# Tuning a minibinder against COP9 signalosome subunit 8

The target is subunit 8 of the COP9 signalosome, from a fungus of the family Cunninghamellaceae. The site is a largely helical surface with a mix of charged, polar and hydrophobic side chains.

Target sequence: MIDAYITEKDYTGLLNACEEYELKYDTLMTPILPLTQVYTAYLGSYIIADDLHSARFLRKRMLIKAETHQWALETETETMWQVCAALWKTDYNAAYHFLNDPTHWSTLITPMISDILESIRERVVLLLAKAYTTITMDNVISYFGMQEQDVVQALSTKGWTYDSTTKTFTTKKLGTYDDPGD

Starting minibinder, 64 residues: MIDEFEKINSKGEVPEAVEALKKARERYKNPEDLTRFVKSQQLSVLPDELKEEYKKLMSEVLSQ

In silico complex, binder last:
């Protein structure tokens, strides 16, 4: 079930399914899946939704439930939580430290990590394009958690241009309403 | 061992829950799905003194 949502990249559907499962869990006689095995995808879906407030409240609920029922939370859930916490602090280096190490992630979650990374990077592109007309590679690279040649390729796809002599990008503001460079 | 994100003062939790509700309203067009989200948030651990404030703000957001 979780794997189908991730395969289809239907993260709104995944959130709805996780929220429904959490609500009905205590009424299930023989739950198909322990709730502790839902939490990682549940947290990751909130990152993709850019809703760290809900992720924070989910964290509080899972800790209380784990203490009340003496559940052992999965190490993978703790790692996804550290990603949430790092993003809340805008500590991209810490977030990428966890996301970019494939040994942290099960085969179920690994494809979701790629979608989380893309979601974070898309938000960073919008932020930097609003803040800068030009920006150097040295000043941008920590926001993307990848090697220089990969950053050049990624930002070229977004319409930015790169001068390899000065190691400087010219940003391109993505068209929304009227944003003429406030 | 609780990180700084988990130590955030509970006085700010009602505005954060309202922001989560606003994002959920954009995410879920089906009233049943939004109701499911709201019920899941009512499982949240707000201090008792803040629960009534949250219910008022939740009603205001949901009634728009």
């Amino acid at each position: 079930m979780i794997d189908a949502y991730i395969t289809e990249k239907d993260y709104t559907g995944l959130l709805n399914a996780c929220e429904e499962y959490e609500l009905k869990y205590d009424t299930l006689m023989t739950p198909i899946l322990p709730l502790t095995q839902v939490y990682t995808a549940y947290l990751g879906s909130y990152i993709i939704a850019d809703d760290l407030h809900s992720a924070r409240f989910l964290r509080k609920r899972m800790l209380i439930k784990a203490e009340t029922h003496q559940w052992a939370l999965e190490t993978e859930t703790e790692t996804m939580w550290q990603v949430c916490a790092a993003l809340w602090k805008t500590d991209y280096n810490a977030a990428y430290h966890f996301l970019n190490d494939p040994t942290h992630w099960s085969t179920l979650i690994t494809p979701m990590i790629s979608d989380i990374l893309e979601s974070i990077r898309e938000r960073v592109v919008l932020l930097l394009a609003k803040a800068y007309t030009t920006i150097t590679m040295d000043n941008v690279i920590s926001y993307f958690g990848m090697q220089e040649q990969d950053v050049v390729q990624a930002l070229s796809t977004k319409g930015w241009t790169y001068d390899s002599t000065t190691k400087t990008f010219t940003t391109k503001k993505l068209g929304t309403y009227d944003d003429p460079g406030d | 061992m609780i990180d700084e994100f988990e130590k955030i003062n509970s006085k700010g939790e009602v505005p954060e829950a309202v922001e989560a509700l606003k994002k959920a309203r954009e995410r879920y067009k089906n009233p049943e799905d939004l109701t499911r989200f709201v019920k899941s948030q009512q499982l949240s651990v707000l201090p008792d003194e803040l629960k009534e404030e949250y219910k008022k703000l939740m009603s205001e957001v949901l009634s728009q």

All complexes here are computer models, and every binding outcome is predicted rather than measured. Each mutant is built on, and compared with, the best design so far, called the template. The first template is the starting design, which has no reliable placement on the target.

## 1. Tyr28 to Trp

Binder Tyr28 lies in a loop, with no contacts that can be assigned. When Trp is introduced here, predicted binding is weakened. The mutant also lacks a reliable pose, so the larger ring alone does not appear to anchor it. The swap is dropped.

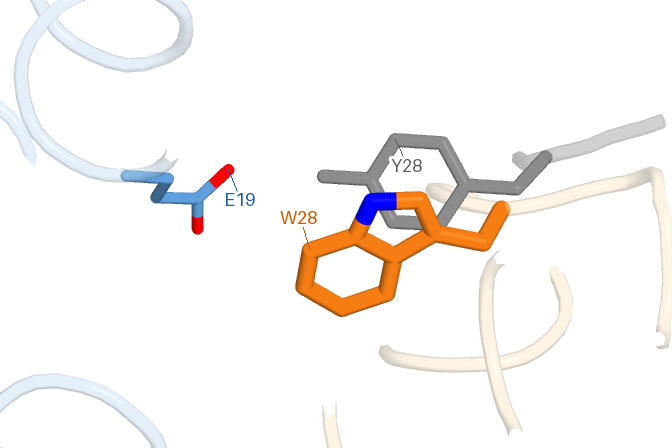
Tyr28 to Trp near target Glu19, with the old binder overlaid on the new pose; in close-ups the old side chain is gray, the new one orange and target residues blue. Dashes in these pictures mark polar contacts in a single prediction; the text goes by what most predictions agree on, which may be fewer bonds.

## 2. Glu16 to Thr, Glu19 to Leu

Both binder glutamates sit in helix 1, without known partners. Together, the swaps tend to worsen predicted binding. Two negative charges are gone, but with placement still uncertain, no lost contact can be identified. The template stays.

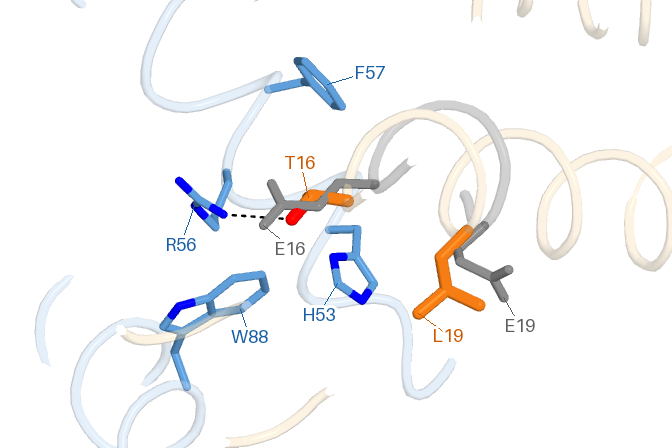
Glu16 to Thr and Glu19 to Leu, with target His53, Arg56, Phe57 and Trp88.

## 3. Leu43 to Phe, Val45 to Ile

These swaps enlarge two hydrophobic residues in binder helix 2, neither with assignable contacts. Their computed effect on binding is unfavorable. The extra bulk yields no dependable pose, and neither swap is kept.

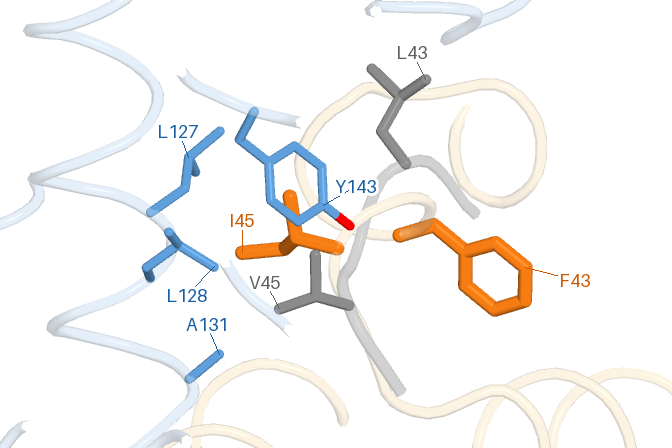
Leu43 to Phe and Val45 to Ile near target Leu127, Leu128, Ala131 and Tyr143, with the old binder overlaid on the new pose.

## 4. Asp3 to Ala, Ala17 to Pro

Binder Asp3 is in the opening loop and Ala17 in helix 1, their partners unknown. Where both swaps are made, predicted affinity slips. The pose remains unresolved. Proline lacks a backbone NH and may disturb the helix, though its effect is not isolated. The pair is discarded.

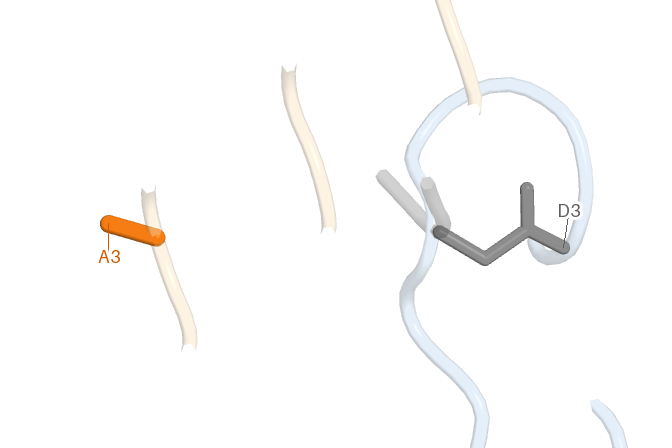
Asp3 to Ala, with the old binder overlaid on the new pose and no target residue close enough to draw.

## 5. Glu4 to Ser, Ala20 to Lys

Neither Glu4, in the binder's opening loop, nor Ala20, in helix 1, has established contacts. With these swaps, modeled affinity falls. The binder becomes more positive but finds no settled position, leaving the cause unclear. The template is unchanged.

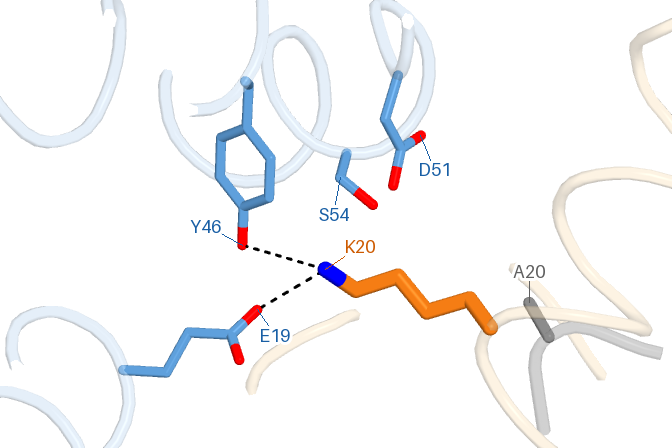
Ala20 to Lys, with target Glu19, Tyr46, Asp51 and Ser54.

## 6. Lys23 to Arg, Gln41 to Leu

Binder Lys23 belongs to helix 1 and Gln41 to helix 2, again without defined partners. The double mutant shows reduced predicted binding. One swap preserves a charge and the other removes a polar group, but no trustworthy pose shows which matters. Both are set aside.

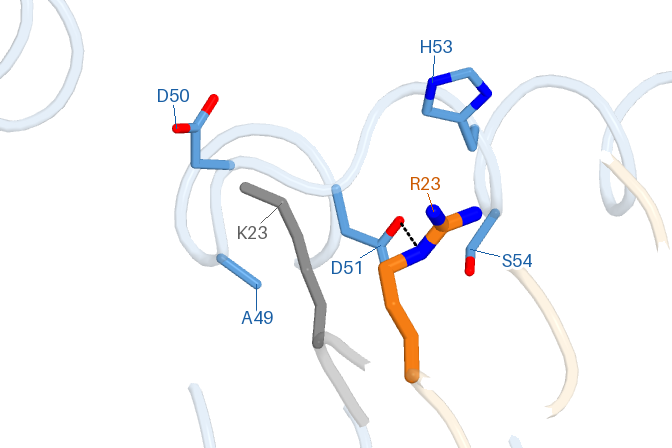
Lys23 to Arg, with target Ala49, Asp50, Asp51, His53 and Ser54.

## 7. Gln42 to Leu

Binder Gln42, in helix 2, has no assignable contacts. When Leu replaces it, predicted binding is essentially unchanged. The added hydrophobic surface does not settle the binder onto the target, and the starting design remains the template.

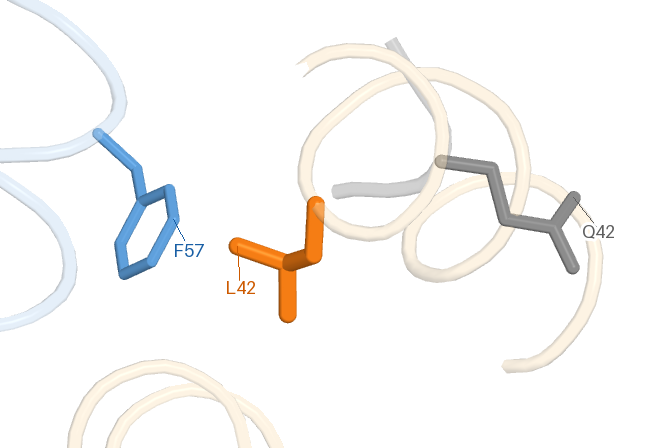
Gln42 to Leu, with target Phe57.

## 8. Lys23 to Arg, Tyr28 to Trp

This mutant combines two earlier swaps, in binder helix 1 and the following loop, where the old residues have no known partners. The pair tends to improve predicted binding, and a confident pose appears.

Binder Arg23 hydrogen-bonds to the backbone of target Ala49 and Asp50 and rests against Asp51. Binder Trp28 hydrogen-bonds to target Glu19 and lies against Glu19, Glu20 and Leu23. Arginine offers several donors for backbone carbonyls, while tryptophan combines a broad ring with an NH suited to an acidic neighbor.

Trp28 alone fared worse, as did Arg23 alongside Leu41, so the two anchors may need each other, although Arg23 is untested alone. This mutant becomes the template.

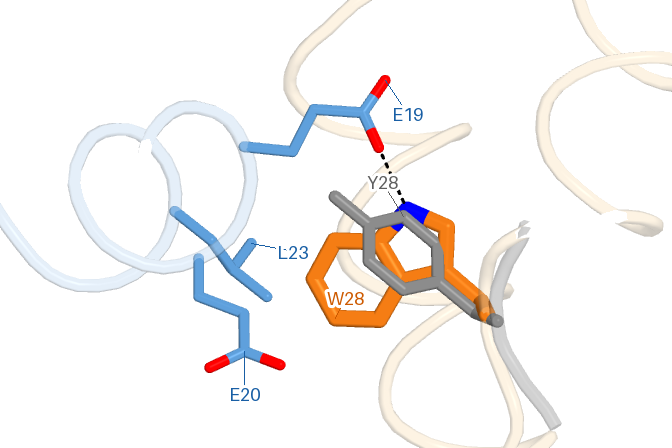
Tyr28 to Trp with target Glu19, Glu20 and Leu23, the old binder overlaid on the new pose.

## 9. Ile2 to Glu, Ala20 to Leu

Binder Ile2, in the opening loop, makes no persistent target contact, while Ala20 nestles against target His53 and Ser54. The predicted effect of these swaps is unfavorable, and the pose becomes uncertain. Leucine may be too large for that space, which would also fit the Lys20 result, but both mutants carry a second swap. The template stays.

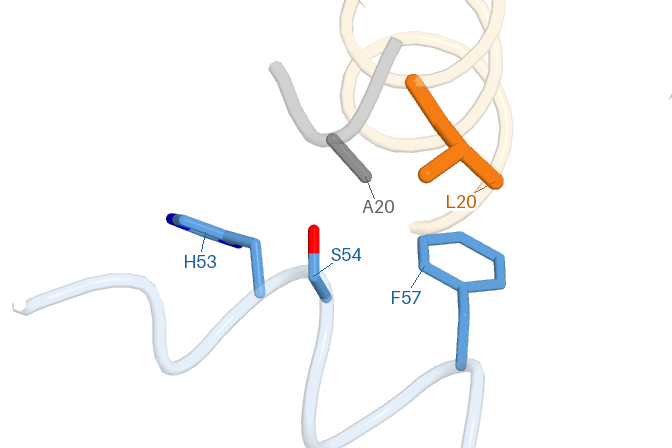
Ala20 to Leu, with target His53, Ser54 and Phe57.

## 10. Met1 to Arg, Phe5 to Ile

In the binder's opening loop, Met1 has no lasting partner, while Phe5 lies against target Arg56, Trp81, Ala85 and Trp88. Where both are swapped, predicted affinity is roughly preserved. Neither Arg1 nor Ile5 holds a steady contact, suggesting that this aromatic packing contributes less than its appearance implies. The swaps are not adopted.

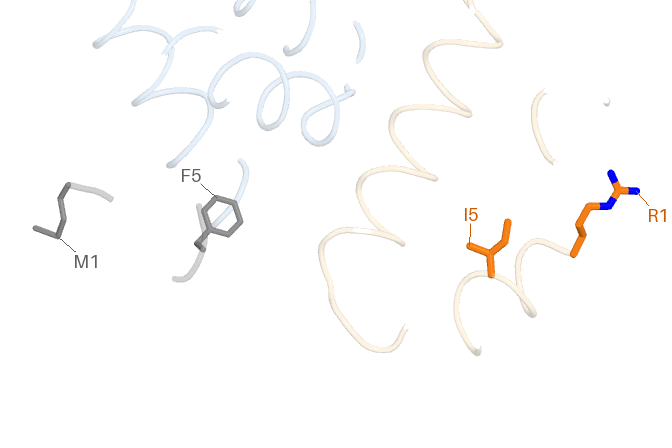
Met1 to Arg and Phe5 to Ile, with the old binder overlaid on the new pose and no target residue close enough to draw.

## 11. Val45 to Met, Leu46 to Ala

Binder Val45, in helix 2, touches target Phe57, Lys60, Arg61 and Ile64, and Leu46 in the next loop also meets Phe57. With these swaps, modeled affinity falls sharply and the binder has no dependable placement. Lengthening one side chain while trimming the other probably spoils the fit around Phe57, though their shares cannot be separated. Both are dropped.

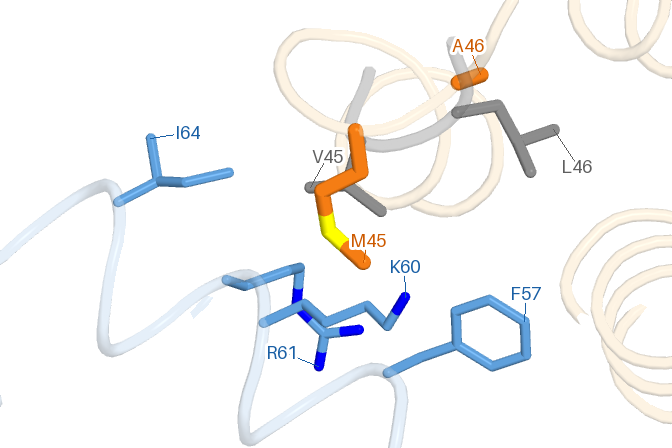
Val45 to Met and Leu46 to Ala, with target Phe57, Lys60, Arg61 and Ile64.

## 12. Gln41 to Gly

Binder Gln41 packs against target Glu22 and Arg61, with both side-chain and backbone hydrogen bonds to Arg61. The Gly mutant shows greatly reduced predicted binding and no reliable pose. Glycine removes the packing surface and may loosen helix 2, which positions the backbone bond. The template keeps Gln41.

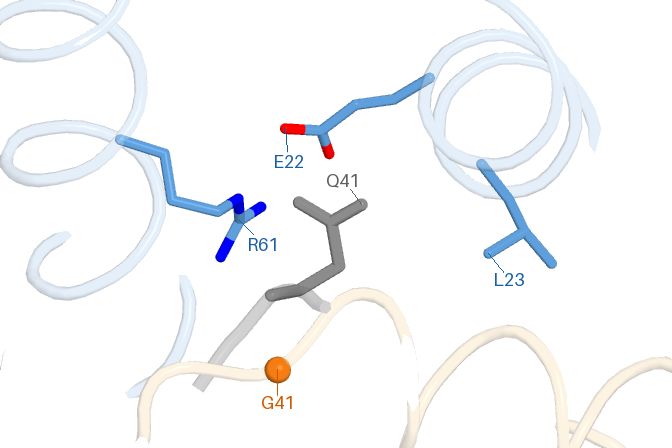
Gln41 to Gly with target Glu22, Leu23 and Arg61, the mutant overlaid on the earlier design's pose.

## 13. Gln42 to Leu

In the current template, binder Gln42 only grazes target Phe57. When Leu is introduced, predicted binding is greatly improved.

Leu42 now packs against Phe57, plausibly covering the ring better than a polar amide can. The gain comes despite the loss of a salt bridge between binder Glu16 and target Arg56. The same swap was neutral in mutant 7, so it seems to pay off only once the binder is anchored. This mutant becomes the template.

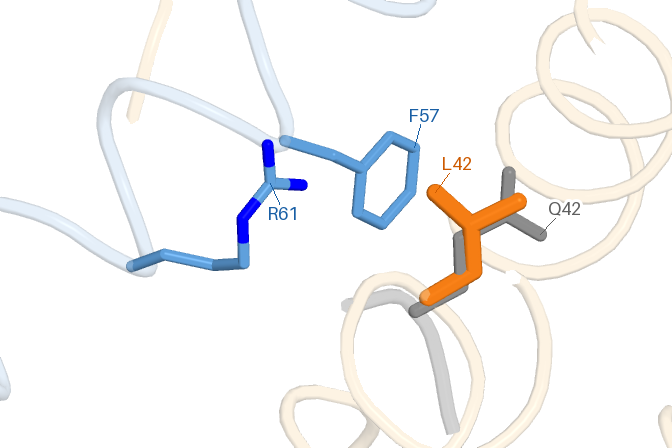
Gln42 to Leu, with target Phe57 and Arg61.

## 14. Gly12 to Lys, Gln41 to Lys

Binder Gly12, in helix 1, has no steady partner, while Gln41 still touches target Glu22 and Arg61 and hydrogen-bonds to the latter. These swaps together tend to improve predicted binding.

Lys12 also makes no lasting target contact. Lys41 keeps the packing and the backbone bond but loses the side-chain bond, which therefore looks dispensable. Elsewhere, binder Glu16 regains its salt bridge to target Arg56 and trades a hydrogen bond to His53 for packing. Lys12 may steady its helix, and Lys41 may suit the negative charge of Glu22, but neither can be credited alone. Both are carried forward.

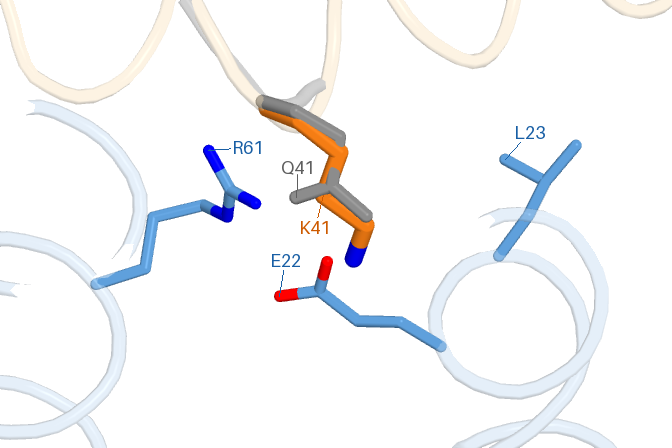
Gln41 to Lys, with target Glu22, Leu23 and Arg61.

## 15. Glu16 to Trp, Pro31 to Arg

Binder Glu16 rests on target His53 and pairs with Arg56, while Pro31, in helix 2, has no persistent target contact. The computed effect of the swaps is strongly unfavorable, and no confident pose remains. Since mutant 13 did well without the salt bridge, crowding by tryptophan or a disturbed start to helix 2 may matter more than the lost charge. Neither swap is kept.

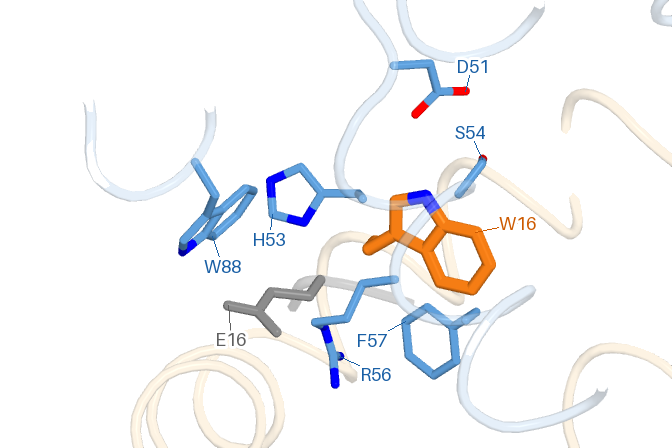
Glu16 to Trp, with target Asp51, His53, Ser54, Arg56, Phe57 and Trp88.

## 16. Glu19 to Ala

Binder Glu19, in helix 1, lies against target His53. Where Ala replaces it, predicted affinity slips. Ala19 still touches His53, so the contacts do not explain the decline. The template keeps Glu19.

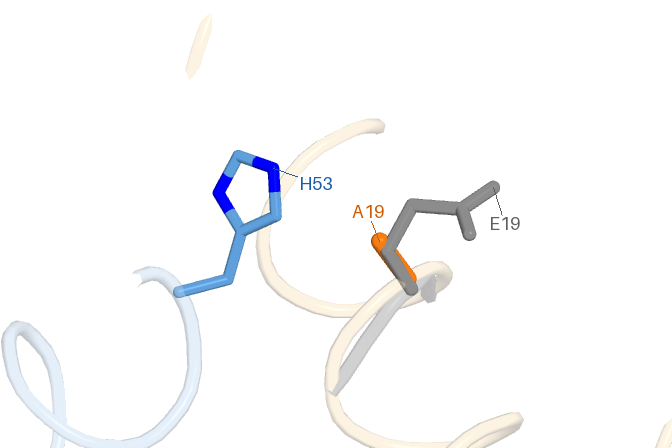
Glu19 to Ala, with target His53.

## The resulting design

The best design is mutant 14, which carries Gly12 to Lys, Lys23 to Arg, Tyr28 to Trp, Gln41 to Lys and Gln42 to Leu. It has a confident modeled interface and is predicted to bind far better than the start.

Final sequence: MIDEFEKINSKKEVPEAVEALKRARERWKNPEDLTRFVKSKLLSVLPDELKEEYKKLMSEVLSQ

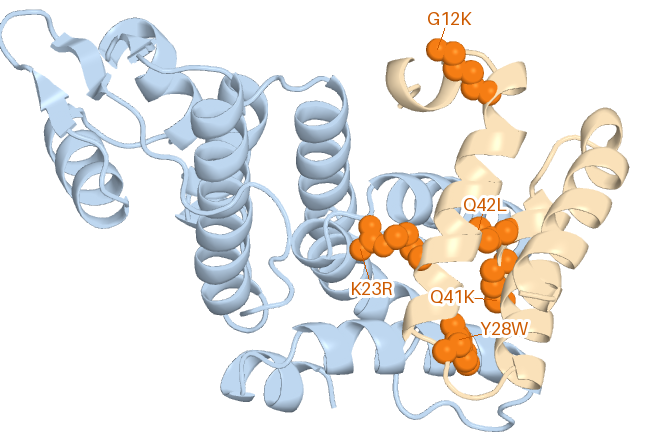
The whole final complex, with the target pale blue, the binder pale orange and side chains that differ from the start as orange spheres.

## What this target wants

The predictions favor two anchors used together: binder Arg23 donating hydrogen bonds to the target backbone at Ala49 and Asp50, and binder Trp28 against target Glu19, Glu20 and Leu23. With these in place, they favor hydrophobic cover for target Phe57, most clearly from binder Leu42, alongside Val45 and Leu46. Binder position 41 suits a long side chain that reaches target Glu22 and Arg61, with Lys favored when paired with Lys12.

Along binder helix 1, the models favor keeping small Ala20 and the glutamates at 16 and 19 beside target His53. Binder Glu6, Glu13 and Arg27 form further salt bridges, though their value is untested, and Phe5 appears replaceable.

The predictions argue against Gly at binder position 41 and Ala at 19. Less certainly, because the swaps came in pairs, they also discourage bulky residues at 16 or 20, proline at 17, and reshaping Val45 and Leu46.